Nanobody mutations against a Turicibacter DUF4825 domain-containing protein

The starting nanobody lays its CDR3 along a strand of the target, a DUF4825 domain-containing protein from Turicibacter, with CDR1 and CDR2 adding side-chain contacts. None of these binders was made or assayed, and all structures and effects on binding are predictions.

Target sequence: MKRMILFICLLTLVGCGKSDSLLNYKNSYIGDNSAVGNILSLLPVNLQDYTFSLQTASEPYELTVNYSNTKLTNDDLNYSADILFTLIQNVEIIHFESENSSSTFLRPSDEFLQKIEKELTQAS

Starting nanobody: DVQLVESGGGLVQPGGSLRLSCAASGRDFSLYVVGWFRQAPGKEREFVVAILRSGTKIDAVSLEGRFTISRDNAKNTVYLQINSLRPEDTAVYYCASSSNDYRMRIDSDDNWEYWGQGTLVTVSS

The predicted pose of the binder on its target:
Amino acid sequence: MKRMILFICLLTLVGCGKSDSLLNYKNSYIGDNSAVGNILSLLPVNLQDYTFSLQTASEPYELTVNYSNTKLTNDDLNYSADILFTLIQNVEIIHFESENSSSTFLRPSDEFLQKIEKELTQAS
Amino acid sequence: DVQLVESGGGLVQPGGSLRLSCAASGRDFSLYVVGWFRQAPGKEREFVVAILRSGTKIDAVSLEGRFTISRDNAKNTVYLQINSLRPEDTAVYYCASSSNDYRMRIDSDDNWEYWGQGTLVTVSS
């Protein structure tokens, strides 16, 4: 049941055109600022005004996204993290920060991320 | 098959310090992300601090560095050092652990696989 709900939500959040554009960034690395920025602009959520920063001085590598949309839901952030981890191979920790919210995600297993990639492929 | 037992709670005065322990049985704690949560009377359980398998530590931003987590793999135990105790730190403190095979939002109690029963810390004048 959770797996069906996840798949349905991911497909409904990511439109066909955006899925194709996101998949162009498969196998990105956190050191590629341009790739990270492009993935963020293609996420199926509206961050509104945002910045991001990268901690790549030492492992574990971290991405921090500061965003202004205080109406994003937990599901919006969950799916955004899933997409970022799926496309960026070496990010271990993702932070989403807003004026009234802080969320920290750890990279899940490769098996979980392969399921997310499959769903992105099917949505494209 | 992982059992977590917290200990070290008690009554302390403001400005004091306390060290909590979380002993694990059943599995090697070094294979897990381990964290501390707390629940003050009438409030939701909230994230305090975690230690990753790598040794990286993640703190709740609002706690001003007064909470220090450490891990002793030889004793299969994780510690929480609480310094400069304030009355608002009065809470039941819970140890939690997870393998993070699935998405893990570390600051949400929904994603943690194993929980202890809690240990009460009371800070009073």

Residues are numbered sequentially along each chain, not by an antibody scheme. The binder's Asp101, Met104 and Ile106 pair backbone to backbone with target Ser109, Leu106 and Thr104, respectively. Binder Arg103 forms a salt bridge with target Asp82, while binder Val33 and Leu52 rest against target Leu106. Each mutant is built on and compared with the reference, the best design so far, which is initially this one.

The first mutant, R105W+D107S, is predicted to weaken binding greatly. In CDR3, Arg105 hydrogen bonds to target Asn74 and Ser103 and lies against Phe105. Tryptophan touches all three but makes neither hydrogen bond. Ser107 keeps the aspartate's bond to the backbone of target Thr104 but loses its contact with Ser103. Either mutation, or both, could be responsible.

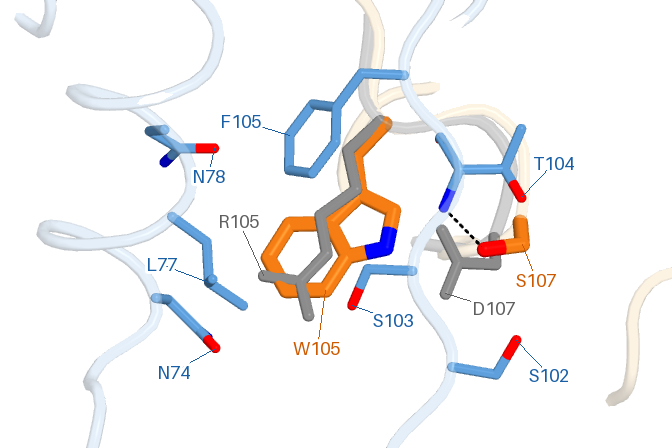
R105W+D107S beside target Asn74, Ser103, Thr104 and Phe105, with old side chains in gray, new ones in orange and target residues in blue. Each close-up shows one of several predicted models, with close polar atoms joined by dashes; a bond that most other predictions lack is treated as absent in the text.

With D101T+R103K, also in CDR3, predicted affinity falls steeply. In the reference, Asp101 holds target Ser109 through its backbone, and Arg103 lies against target Asn78, Phe105 and Phe112 while pairing with Asp82. The mutant cannot be placed reliably on the target. Lysine keeps the charge but may lack the reach and flat guanidinium group this site needs, although the threonine could share the blame.

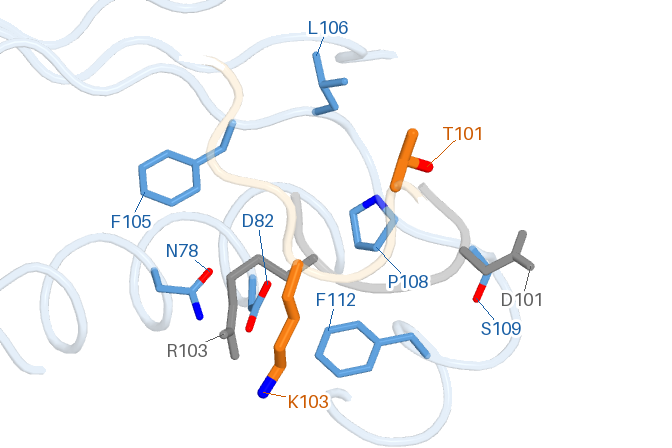
D101T+R103K among target Asn78, Asp82, Phe105, Ser109 and Phe112.

D101R is predicted to strengthen binding. The backbone hydrogen bonds to target Ser109 persist, and the arginine adds a salt bridge to Glu111 on a target helix. Replacing a negative charge with a positive one near this glutamate probably explains the gain. This mutant becomes the reference.

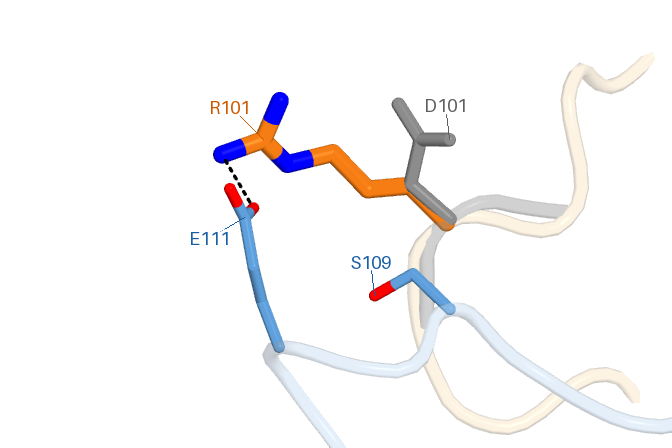
D101R next to target Ser109 and Glu111.

M104F leaves predicted affinity about the same, and methionine stays. Both residues at this CDR3 position lie against target Leu106 and pair with its backbone, so the ring appears to offer nothing beyond what a flexible hydrophobic chain already supplies.

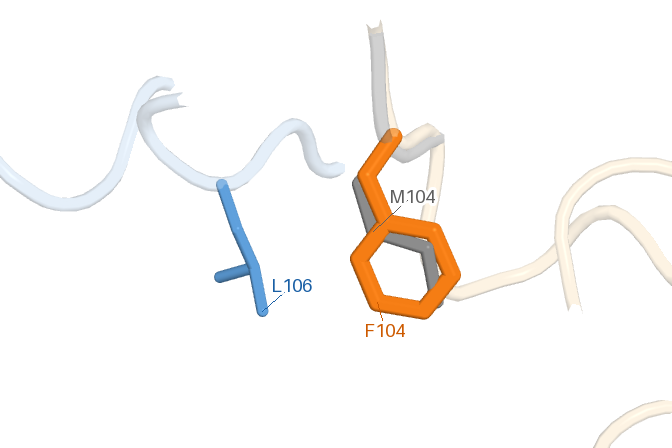
M104F beside target Leu106.

Predicted affinity drops sharply with L52W+D107S. In CDR2, tryptophan retains the leucine's contact with target Leu106 and also reaches Glu92. Ser107 only grazes target Ser102, giving up the aspartate's contact with Ser103 and its bond to the Thr104 backbone. Elsewhere, binder Met104 stops packing against target Leu106, while binder Arg103 gains packing with target Asp82. Both mutants containing D107S fare badly, which casts suspicion on the short serine without isolating it.

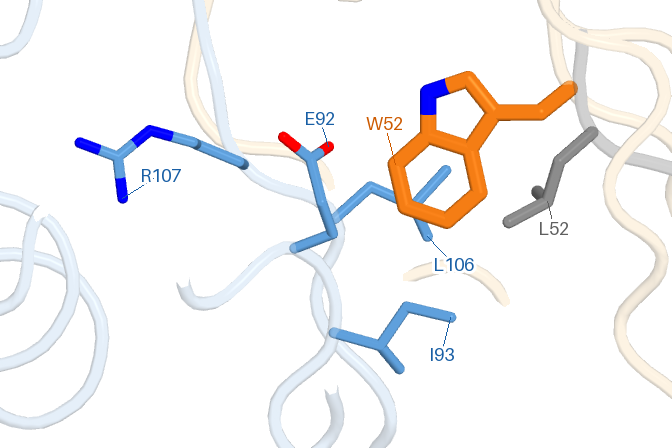
L52W near target Glu92, Ile93, Leu106 and Arg107.

T56Y makes little difference to predicted binding and is not kept. Thr56 in CDR2 touches Pro60 in a target loop. Tyrosine preserves that contact, extends to target Ile93 and hydrogen bonds to Glu62. The contacts do not explain why this larger footprint brings no gain.

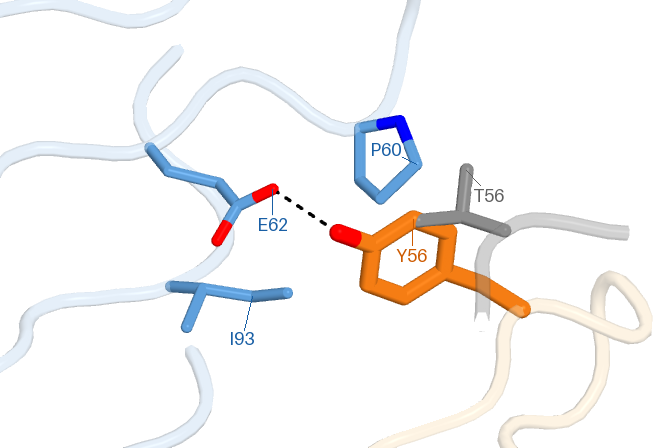
T56Y with target Pro60, Glu62 and Ile93.

V33D is predicted to weaken binding severely. The CDR1 valine sits against target Leu106, which aspartate hardly reaches, and binder Asn100 also loses its hydrogen bond to the backbone of target Arg107. The likely cost is placing a carboxylate, which prefers water or a polar partner, in a hydrophobic cluster.

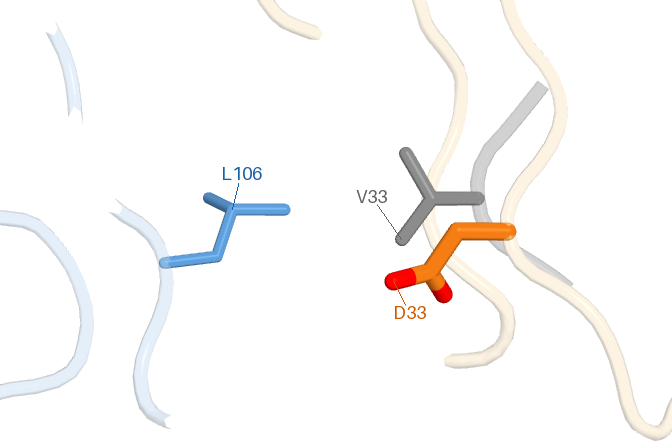
V33D facing target Leu106.

For Y102H, predicted affinity holds roughly steady, and the reference keeps its tyrosine. Either ring at this CDR3 position leans on target Phe112, suggesting that the contact does not depend on the tyrosine hydroxyl.

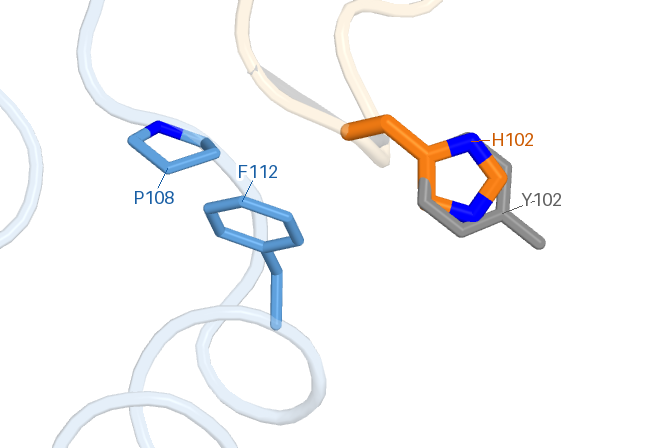
Y102H alongside target Pro108 and Phe112.

S54L+R105S brings a large fall in predicted affinity. Ser54 in CDR2 has no consistent contact with the target, whereas Arg105 engages target Asn74, Ser103 and Phe105. No trustworthy bound arrangement emerges for the mutant, so its contacts are unknown. Serine may be too small to cover target Phe105, but an effect of the leucine cannot be excluded.

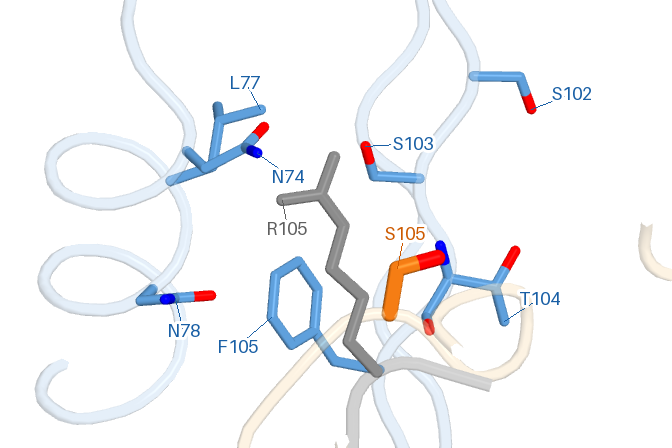
R105S, with the mutant overlaid on the reference pose, near target Asn74, Ser103 and Phe105.

I58P+R105N is predicted to weaken binding. Ile58 in CDR2 brushes target Ile93, Thr104 and Leu106, and proline loses even these light contacts. Asn105 lies against target Ser103 and Phe105 and trades the arginine's hydrogen bonds for one to the Thr104 backbone. Binder Arg103 also gains packing with target Asp82. Proline may distort the backbone, or a small polar residue may suit position 105 poorly; the pair does not distinguish these explanations.

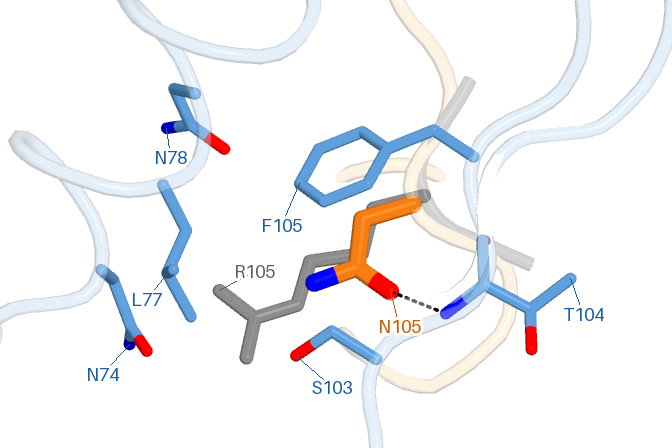
R105N beside target Asn74, Ser103, Thr104 and Phe105.

With R101K+R105V, predicted binding is essentially unchanged, so neither mutation is carried forward. Lysine reproduces the bonds to target Ser109 and the salt bridge to Glu111, consistent with positive charge being what matters there. Valine touches target Ser103 and Phe105 without the arginine's hydrogen bonds, which therefore seem dispensable. Their loss alone is thus an unlikely explanation for the earlier falls. Nearby, binder Asn100 gives up its bond to target Arg107 and settles against target Leu106, while binder Met104 loses its packing there.

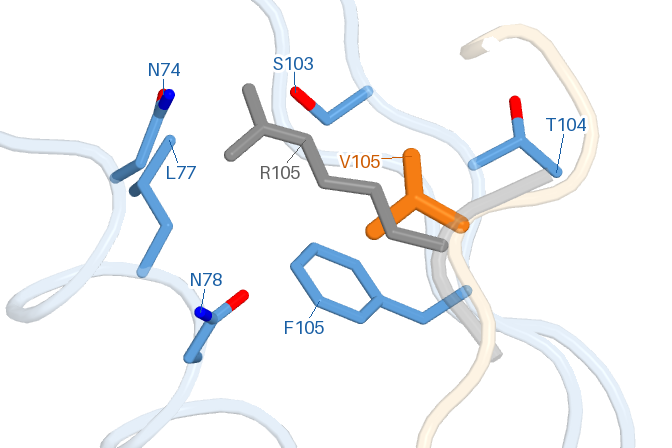
R105V near target Asn74, Ser103 and Phe105.

N100I+R105H also leaves predicted affinity about level, and the reference stands. In CDR3, isoleucine exchanges the asparagine's bond to the target Arg107 backbone for contact with Leu106 and a backbone hydrogen bond with Ser109. Histidine lets go of target Asn74 but still bonds to Ser103 and covers Phe105. Position 105 again appears not to require arginine, though opposing effects of the two mutations could cancel.

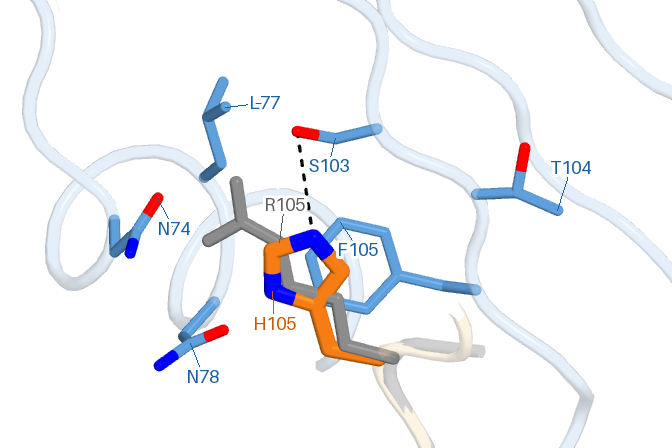
R105H next to target Asn74, Ser103 and Phe105.

V33I has no appreciable effect on predicted binding, and valine is retained. Isoleucine meets target Leu106 just as valine does. Taken with V33D, this suggests that hydrophobic character matters more here than one extra carbon.

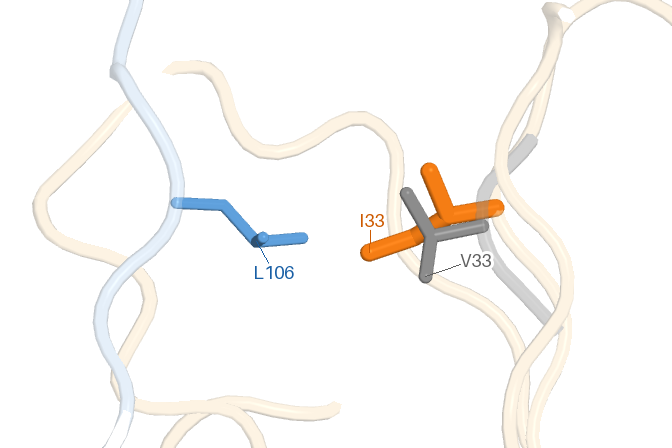
V33I beside target Leu106.

Predicted affinity rises with N100V+D107Q. Valine replaces the asparagine's bond to target Arg107 with packing against Leu106 and a backbone hydrogen bond to Ser109. Glutamine keeps the aspartate's contacts with target Ser103 and the Thr104 backbone, and adds packing and another hydrogen bond with Thr104, plausibly because it is longer and can donate hydrogen bonds. Binder Arg105 loses its bond to target Asn74. Ile100 makes the same contacts as Val100 in a mutant with no net gain, which hints at a role for the glutamine, but neither mutation is tried alone. Both enter the new reference.

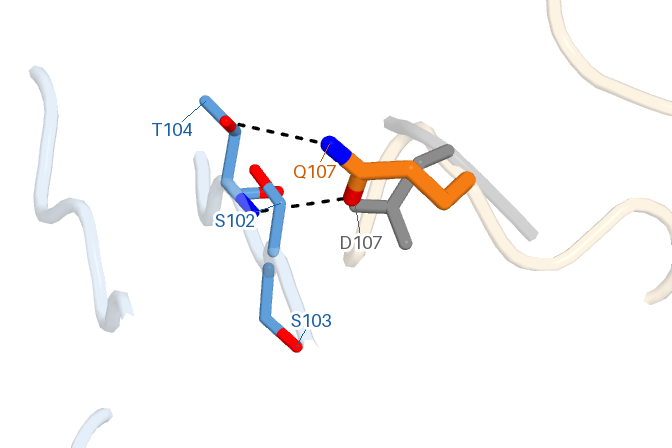
D107Q along target Ser102, Ser103 and Thr104.

Against that reference, Y102G+I106V is predicted to bind about equally well and is not adopted. Glycine gives up the ring that rests on target Phe112 and only skims it and Pro108. Valine preserves the isoleucine's backbone pairing with target Thr104 and its packing against Thr104 and Leu106. Binder Gln107 gains a hydrogen bond to the backbone of target Ser102. The ring may contribute little, or its loss may be offset.

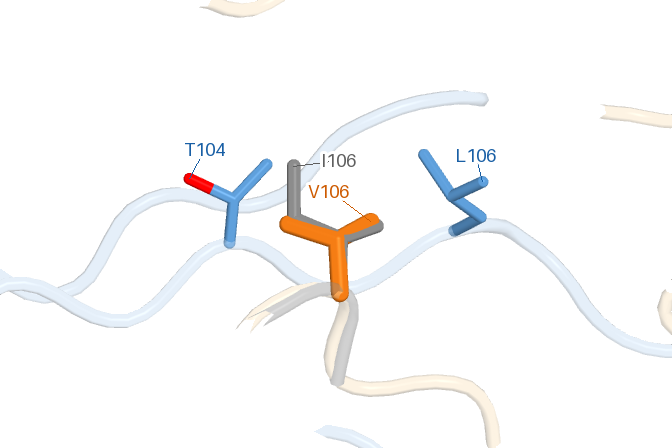
I106V with target Thr104 and Leu106.

The best design overall is N100V+D101R+D107Q. It is predicted to bind far more strongly than the starting nanobody, and its interface is modelled with confidence.

Final nanobody: DVQLVESGGGLVQPGGSLRLSCAASGRDFSLYVVGWFRQAPGKEREFVVAILRSGTKIDAVSLEGRFTISRDNAKNTVYLQINSLRPEDTAVYYCASSSVRYRMRIQSDDNWEYWGQGTLVTVSS

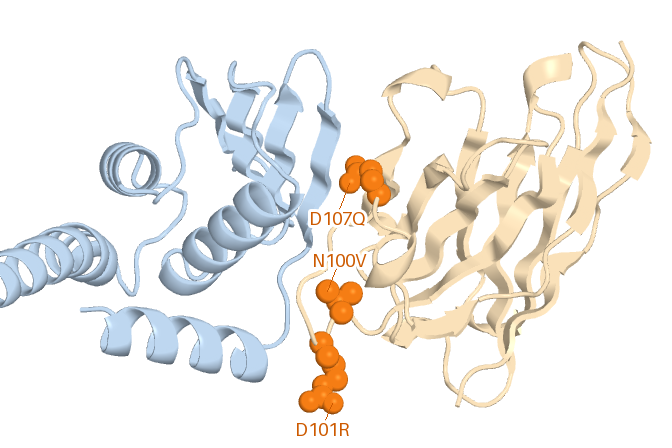
The final complex, with the target in pale blue, the binder in pale orange and the side chains of N100V+D101R+D107Q as orange spheres.

For this target, the predictions favor a CDR3 whose backbone pairs with target Thr104, Leu106 and Ser109. Around target Leu106 they favor hydrophobic side chains, supplied by binder Val33, Leu52, Val100, Met104 and Ile106, with room for conservative swaps at 33, 104 and 106. They also favor a positive charge at binder position 101 for target Glu111, keeping binder Arg103 for target Asp82, and, together with Val100, a glutamine at 107 for target Thr104. Binder position 105 should cover target Ser103 and Phe105, as arginine, valine and histidine do, while positions 56 and 102 appear tolerant.

The clearest thing to avoid is an acidic residue at binder position 33. Serine at 107, lysine at 103, proline at 58, and tryptophan, serine or asparagine at 105 also accompany weaker predicted binding, but only in double mutants, where the partner mutation may be the cause.